Side-chain edits to a minibinder against an IS3 family transposase

A tryptophan, set on a strand among tyrosines, was the most distinctive residue of the site examined on the target, an IS3 family transposase from Bacilli. The binder was a helical minibinder of 66 residues.

Target sequence: MCQKNCCHSIISKENLLNQDFSTETICEKWAADITYIPTKKNGWCYLSSIMDLHTKRIISYTFSKRMTVDCVIQTLNKAKIHYHIPEGMILHTDLGSQYTAREVEQWLKTNKIRHSYSRKGTPYDNAGIESFHASLKKEEVYTTSYSDFEEANRALFSYIEGFYNRNRIHSSIHYLTPQEFEELAKEKMA

Starting binder sequence: GEEEMKRRDFDEFLREFVKHVRYAKKRGDDLEYYYREFEKMLRENGLASYLPEAREKFKELLKELQ

Here is the predicted structure of the unmutated complex.
Amino acid sequence: MCQKNCCHSIISKENLLNQDFSTETICEKWAADITYIPTKKNGWCYLSSIMDLHTKRIISYTFSKRMTVDCVIQTLNKAKIHYHIPEGMILHTDLGSQYTAREVEQWLKTNKIRHSYSRKGTPYDNAGIESFHASLKKEEVYTTSYSDFEEANRALFSYIEGFYNRNRIHSSIHYLTPQEFEELAKEKMA
Amino acid sequence: GEEEMKRRDFDEFLREFVKHVRYAKKRGDDLEYYYREFEKMLRENGLASYLPEAREKFKELLKELQ
């Protein structure tokens, strides 16, 4: 086991969450991840998602036939359209090659976002968005045989915006839906 | 390094592929189609060197699912 002082110093520079998931409001800490969804006609397709860790809301996603850096950038750009990003906000990801790409680092630097990474042995750091992917898979994807990209795309929209964000309650946000908790947080900021 | 990142990516892709194949089997879907698309995905992501391992794993999975 790595000693606390040695590992803490190294891990703290790369893992900015360091088991501190607490937030006071929206846009303090986001998590991003990519998961994979098969279709009969278009093969494997990719879902790039961003979650606000305060609300558990999926604030942005991109569904694509290709796993590219542009897919990640599009997801970030969509989130920026709808949310004010304060300086020093944390974006947490795994060490996937799309998230370590120069273009993503440039985008984050330009927007003054701090990039935090999960490491092997720190599974709790990405637990929120991993829980979302598990729910999506069990509740929608694994029970359906999508014929093509467009069918999967429509199903993902319905699940994410129609069900998960608007109707799925979470104990960690006082049994509210992500949308309800976001509205409450925004009212407190006003 | 780069090789460790590729190994990690492959292991993650393989785990997800195995889960989807098990569900595809339950639905009666064409498992060979899912495997051919998995091979394409590996090539597109620079993981072609893992194709022999993927092939052996798929063969093991098919025997398990019989």
């Amino acid at each position: 086991m790595c000693q606390k002082n040695c590992c803490h110093s190294i891990i703290s520079k790369e893992n900015l969450l360091n088991q501190d998931f607490s937030t006071e409001t929206i846009c303090e800490k986001w998590a991003a991840d990519i998961t994979y969804i098969p279709t009969k006609k278009n093969g494997w397709c990719y879902l790039s998602s961003i979650m606000d860790l305060h609300t558990k809301r999926i604030i942005s996603y991109t569904f694509s036939k290709r796993m590219t850096v542009d897919c990640v950038i599009q997801t970030l750009n969509k989130a920026k359209i709808h949310y004010h990003i304060p300086e020093g906000m944390i974006l947490h990801t795994d060490l996937g090659s799309q998230y370590t790409a120069r273009e993503v680092e440039q985008w984050l630097k330009t927007n003054k976002i701090r990039h935090s990474y999960s490491r092997k042995g720190t599974p709790y750091d990405n637990a929120g968005i991993e829980s979302f992917h598990a729910s999506l898979k069990k509740e929608e994807v694994y029970t359906t045989s999508y014929s093509d990209f467009e069918e999967a795309n429509r199903a993902l929209f319905s699940y994410i915006e129609g069900f998960y964000n608007r109707n799925r309650i979470h104990s960690s946000i006082h049994y509210l839906t992500p949308q309800e908790f976001e509205e409450l947080a925004k009212e407190k900021m006003a | 390094g780069e090789e460790e990142m590729k190994r990690r990516d492959f292991d993650e892709f393989l785990r997800e592929f195995v889960k989807h194949v098990r569900y595809a089997k339950k639905r009666g879907d064409d498992l060979e189609y899912y495997y051919r698309e998995f091979e394409k995905m590996l090539r597109e992501n620079g993981l072609a060197s893992y194709l022999p391992e993927a092939r052996e794993k798929f063969k093991e999975l098919l025997k398990e699912l019989q």

All structures and effects on binding were computed, and none was tested experimentally. Each design was made from, and compared with, the best design so far, called the parent. Edited positions always belong to the binder.

(1) The first edit was Y to W at position 34, in helix 2. The starting binder had no reliable placement on the target, so the tyrosine had no assignable contacts. With tryptophan, the binder was predicted to hold the target about as firmly. Its placement remained uncertain, and the edit was not kept.

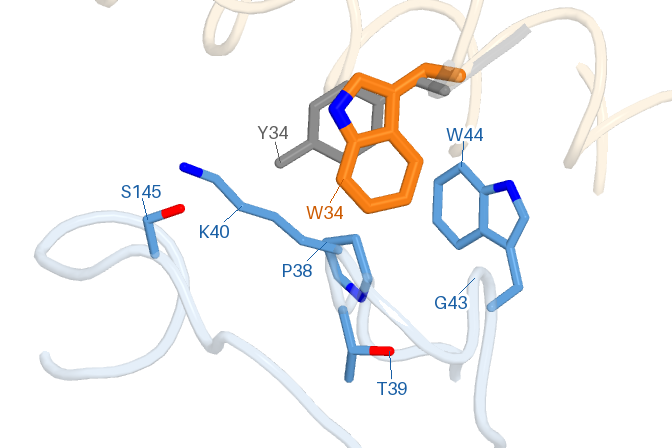
Y to W at position 34 near target P38 and W44, with the old side chain gray, the new one orange and target residues blue. Only one of the repeated predictions is pictured each time, with dashes for its possible hydrogen bonds; the description keeps to bonds found in a majority of the models.

(2) F to R at position 13 put a charge in helix 1, replacing a ring whose partners were unknown. The variant and the parent were expected to bind about the same. The model again gave no dependable arrangement, and F13 stayed.

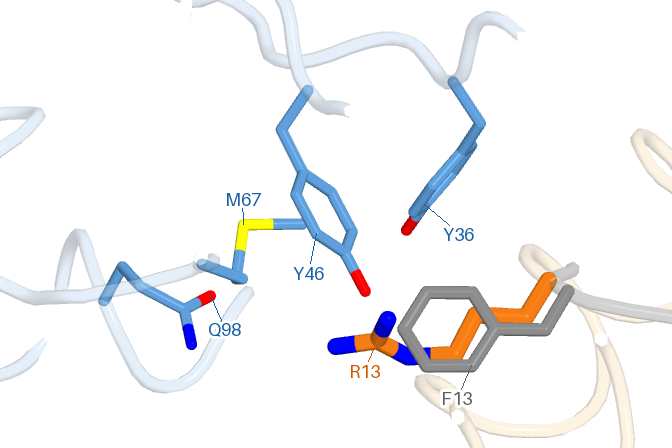
F to R at position 13, with target Y36, Y46, M67 and Q98.

(3) D to N at position 29 neutralized a loop residue, also without defined contacts. Against the target, the asparagine form was predicted to perform worse than the parent, and it was dropped. Neither complex was reliable enough to show why.

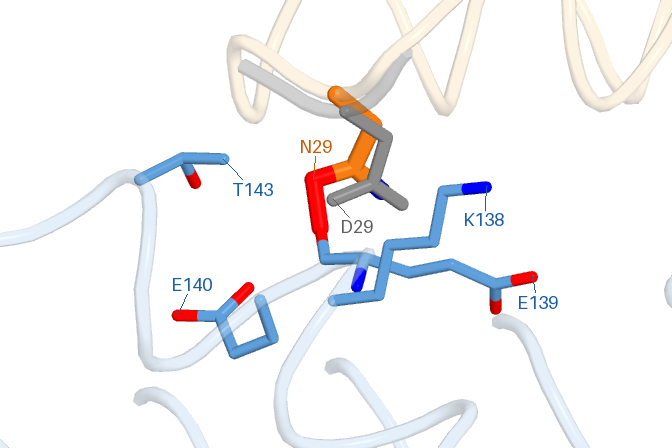
D to N at position 29, with the old binder laid onto the new pose near target K138, E139, E140 and T143.

(4) This design combined K to E at position 19 with Y to H at position 23, both in helix 1, where neither old residue had an established partner. The computed outcome was strongly positive for binding, and the design became the parent. The binder now had a defined placement, with H23 resting against target Y142 and E19 grazing the same residue. The pair, one helical turn apart, may have suited the surroundings of that tyrosine, but this comparison could not divide the credit.

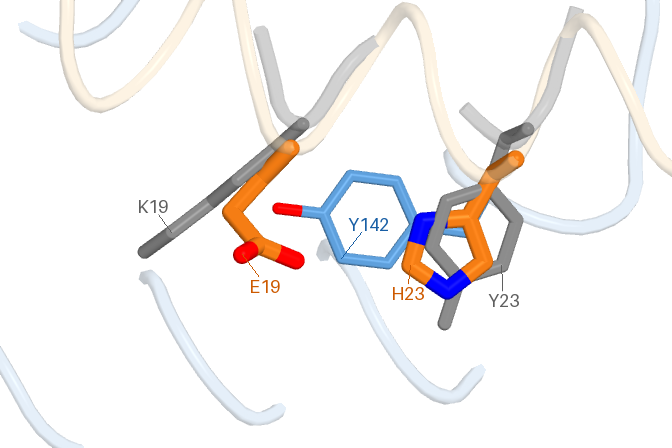
K to E at position 19 and Y to H at position 23, with target Y142.

(5) D to E at position 29 lengthened the loop aspartate, which in the new parent hydrogen-bonded to target S145. With glutamate, the modelled binder held the target less firmly, so D29 stayed. The bond to S145 survived, but a backbone hydrogen bond between binder Y34 and target W44 was lost. Together with design 3, this suggested that both the charge and the short reach of aspartate mattered.

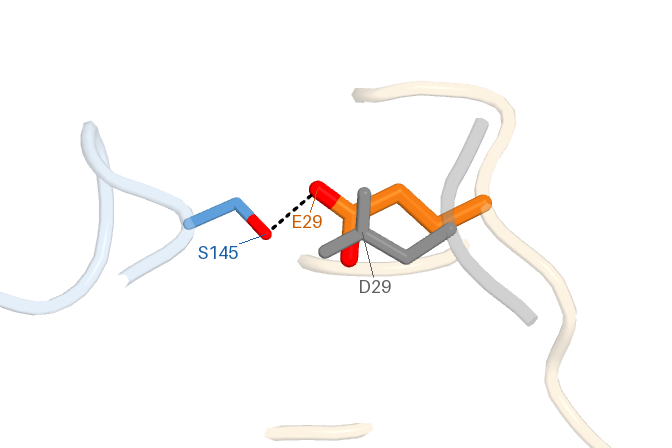
D to E at position 29, with target S145.

(6) E to K at position 12 reversed the charge of a helix 1 residue that only brushed target Y36. The variant was predicted to bind tighter than the parent and replaced it. K12 formed salt bridges with target D33 and D94 and a hydrogen bond to the backbone of target I34. Binder M5, H20 and Y34 gained contact with target T100, Y36 and W44, respectively, while binder M41 left W44. The likely reason for the gain was that a positive side chain complemented an acidic patch that would repel glutamate.

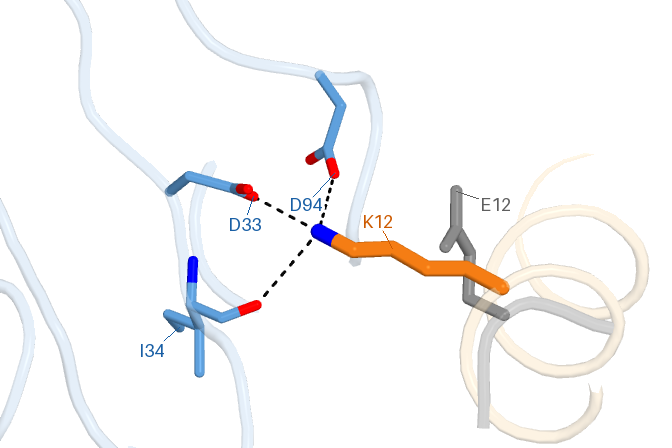
E to K at position 12, with target D33, I34 and D94.

(7) R to A at position 8 came with D to L at position 9, early in helix 1. R8 had lain against target L95, and D9 had hydrogen-bonded to target S97. This form performed on a par with the parent in the predictions and was not kept. Neither new residue made a lasting target contact, which suggested that the original contacts contributed little overall.

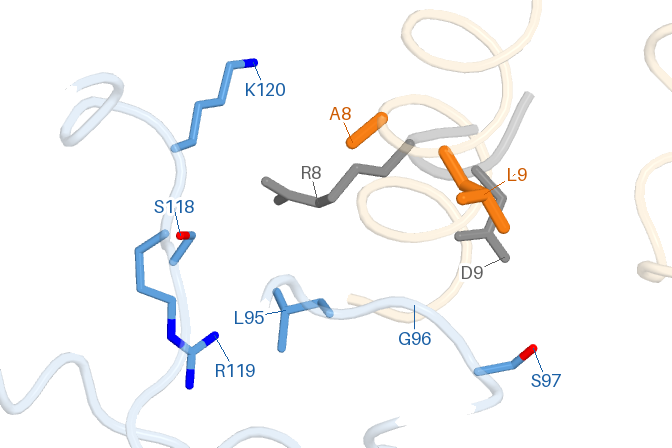
R to A at position 8 and D to L at position 9, with target L95, G96 and S97.

(8) E to D at position 19 shortened the acid that grazed target Y142. The computed effect on binding was flat, and E19 stayed. Aspartate made similarly slight contact, while binder H20 no longer leaned on target Y36. The exact length of this acid appeared unimportant.

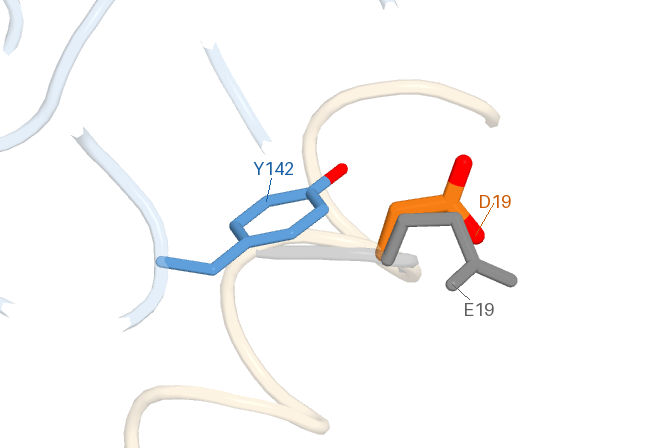
E to D at position 19, with target Y142.

(9) H to F at position 23 exchanged the polar ring lying against target Y142 for a nonpolar one. With phenylalanine, the binder was expected to hold the target far less firmly, and H23 was retained. F23 still met Y142 and new hydrogen bonds appeared elsewhere, but binder H20, R27 and Y33 lost interactions with target Y36, T144 and G43, respectively. The starting binder had also carried a six-membered ring here, so the smaller size or polarity of histidine probably mattered.

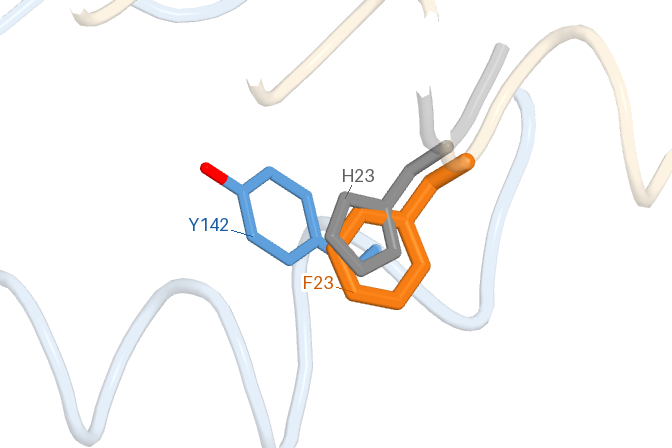
H to F at position 23, with target Y142.

(10) Y to F at position 33 removed a hydroxyl from helix 2. The tyrosine had rested on target loop residues K40 and G43 and hydrogen-bonded to their backbone. Variant and parent were predicted to bind about equally, and Y33 stayed. F33 kept the packing without the hydrogen bonds, and binder R8 gained contact with target K120. The hydroxyl seemed dispensable, perhaps because water could satisfy the same backbone groups.

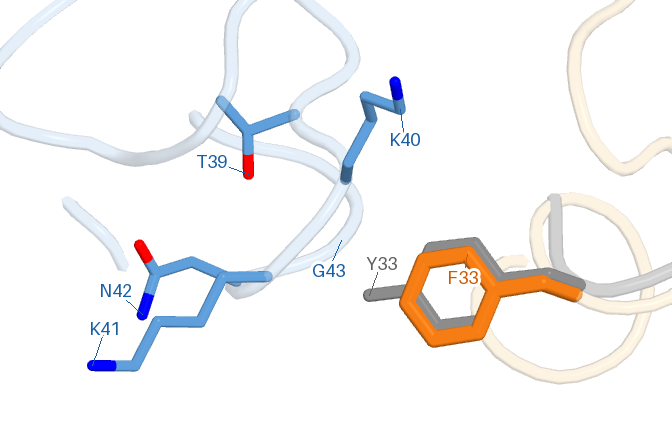
Y to F at position 33, with the target loop from T39 to G43.

(11) R to F at position 8 was paired with H to P at position 23, replacing residues that touched target L95 and Y142, respectively. This form was predicted to perform far worse than the parent and was set aside. It could no longer be placed reliably. Proline lacks the backbone hydrogen that a helix needs and may have distorted helix 1, although its effect was not separated from that of F8.

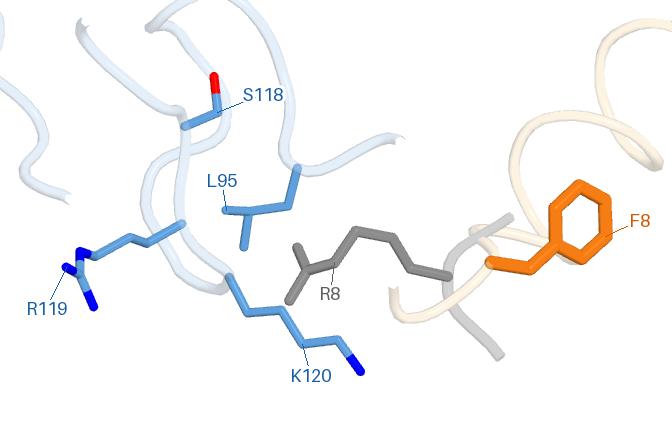
R to F at position 8, with target L95, S118, R119 and K120.

(12) R to H at position 27 altered the end of helix 1. The arginine had lain along target T144 and S145 and hydrogen-bonded to S145 and the backbone of target Y142. The computed outcome was strongly negative for binding, so R27 stayed. Histidine kept the backbone bond and touched target T143 and T144 but no longer engaged S145, and binder H20 and Y34 lost packing against target Y36 and W44, respectively. This edge of the site probably needed the reach and hydrogen-bond donors of arginine.

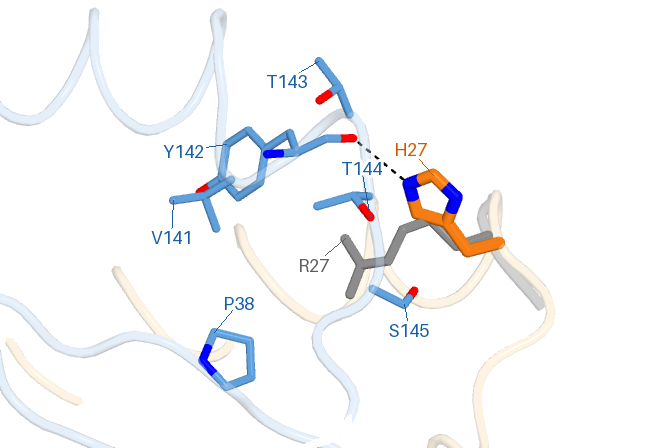
R to H at position 27, with target Y142, T143, T144 and S145.

(13) E to F at position 19 put an aromatic ring in place of the acid that skimmed target Y142. With this edit, the modelled binder held the target far less firmly, and the parent stood. The ring made only glancing contact with Y142. Binder R27 lost its bond to the Y142 backbone and its contact with target T144, and binder H20 eased off target Y36. Since aspartate had been tolerated, the position appeared to favor an acidic or polar group despite its slight direct contact.

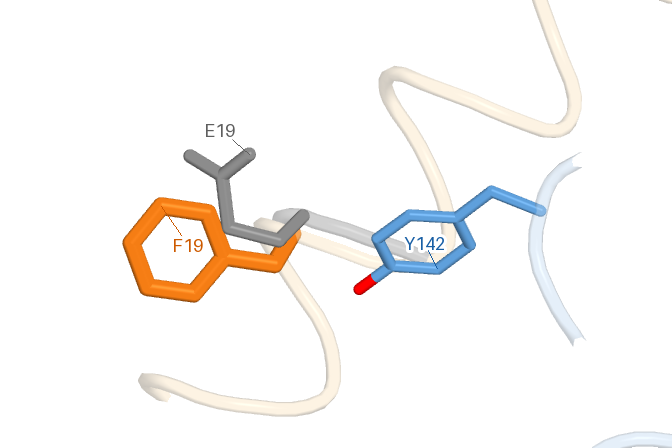
E to F at position 19, with target Y142.

(14) H to Y at position 20 enlarged a helix 1 residue that sat among target Y36, P38, W44, K137 and Y142 and hydrogen-bonded to the Y36 backbone. The variant was predicted to bind much more weakly than the parent and was dropped. Tyrosine kept those contacts and added target V141, but among other shifts, binder R27 left target T144 and binder Y33 left target G43. The larger ring may have crowded the pocket and displaced its neighbors.

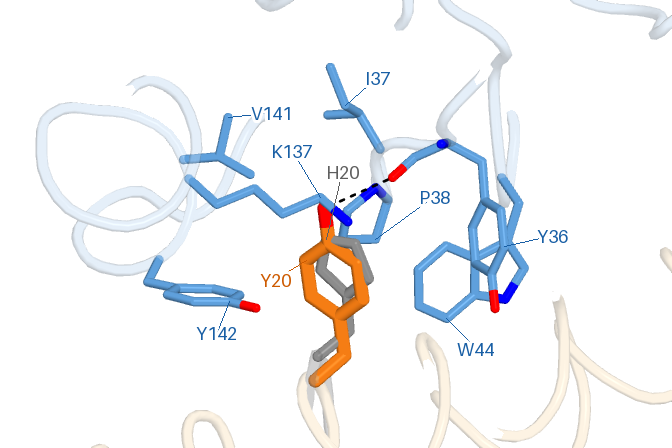
H to Y at position 20, with target Y36, P38, W44, K137, V141 and Y142.

(15) M to I at position 41 introduced a branched side chain in helix 2, where methionine had contacted target Y36 and Y46. The isoleucine form performed far worse than the parent in the predictions, and M41 stayed. I41 touched target W44 instead of either tyrosine. The longer, flexible methionine probably fitted this aromatic surface better.

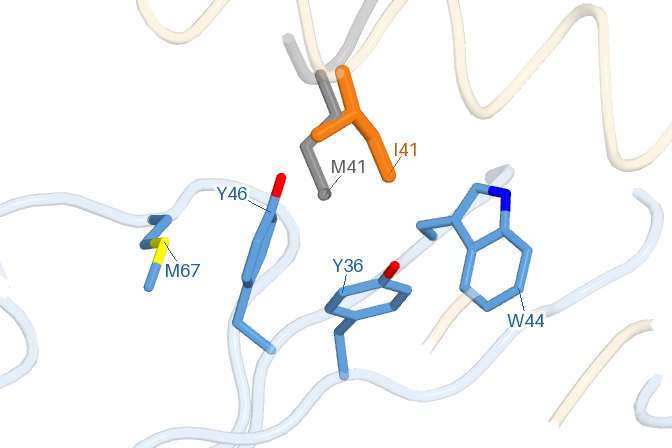
M to I at position 41, with target Y36, W44, Y46 and M67.

(16) F to E at position 17 replaced a helix 1 residue that lay against target W44 and shared a backbone hydrogen bond with target Y36. The computed effect on binding was strongly negative, and F17 was retained. Glutamate kept both contacts, but binder R27 and Y34 lost hydrogen bonds with target Y142 and W44, respectively, and binder M41 left Y36. Burying a charge beside the tryptophan was probably costly, outweighing contacts gained elsewhere.

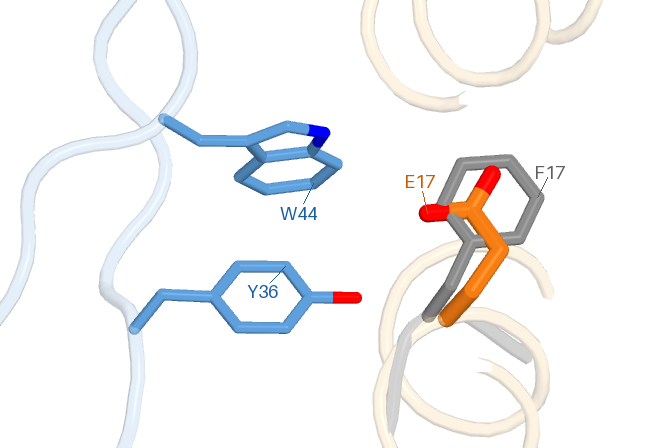
F to E at position 17, with target Y36 and W44.

(17) F to M at position 13 put a flexible chain in place of a ring. The phenylalanine had rested on target Y36 and M67 and shared a backbone hydrogen bond with Y36. With methionine, the binder was predicted to hold the target more firmly, and the edit was kept. M13 preserved the packing without that bond. Binder K12 and E16 gained interactions with Y36, and binder Y33 with target T39, while binder F17 and H20 lost some of theirs. Flexibility may have let the helix settle better around Y36. Arginine had made little difference here, but in a parent with no defined interface.

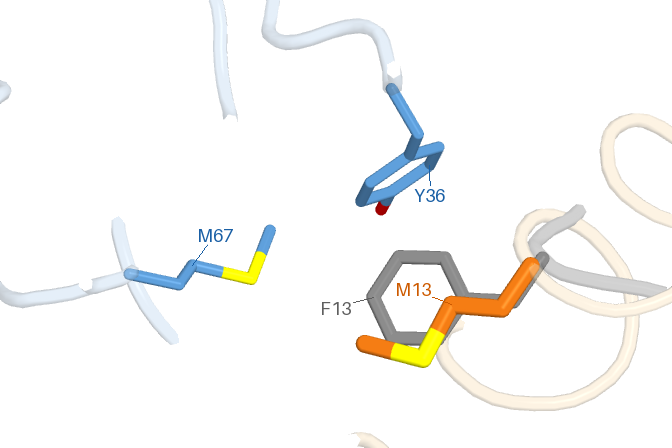
F to M at position 13, with target Y36 and M67.

Design 17 was the best overall and was predicted to bind far better than the start, with a confidently modelled interface. It carried E to K at position 12, F to M at position 13, K to E at position 19 and Y to H at position 23.

Final binder sequence: GEEEMKRRDFDKMLREFVEHVRHAKKRGDDLEYYYREFEKMLRENGLASYLPEAREKFKELLKELQ

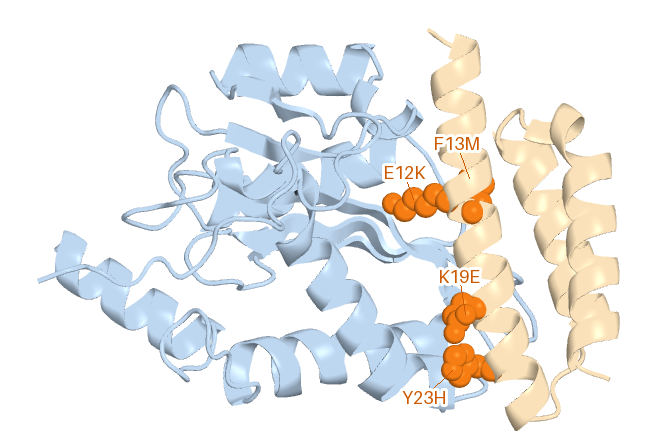
The whole final complex, with the target pale blue, the binder pale orange and the side chains that differ from the start as orange spheres.

The predictions favored a binder whose first helix carried most of the interface. It called for lysine at position 12 facing target D33 and D94, a flexible nonpolar chain at 13 against target Y36 and M67, and a hydrophobic ring at 17 on target W44. Around target Y142, the preferred residues were an acid at 19, histidines at 20 and 23, and an arginine at 27 that reached target S145. Beyond that helix, the predictions favored aspartate at 29, also by S145, and methionine at 41 near target W44 and Y46. Positions 8 and 9 tolerated alanine and leucine, and position 33 did not need its hydroxyl.

The models disfavored larger rings in place of either histidine, phenylalanine at 19, an acid at 17, histidine at 27, asparagine or glutamate at 29, isoleucine at 41 and, probably, proline within helix 1. Several of these edits kept their local contacts and still lowered predicted binding, so a side chain apparently had to match the site in size and polarity while leaving its neighbors well placed.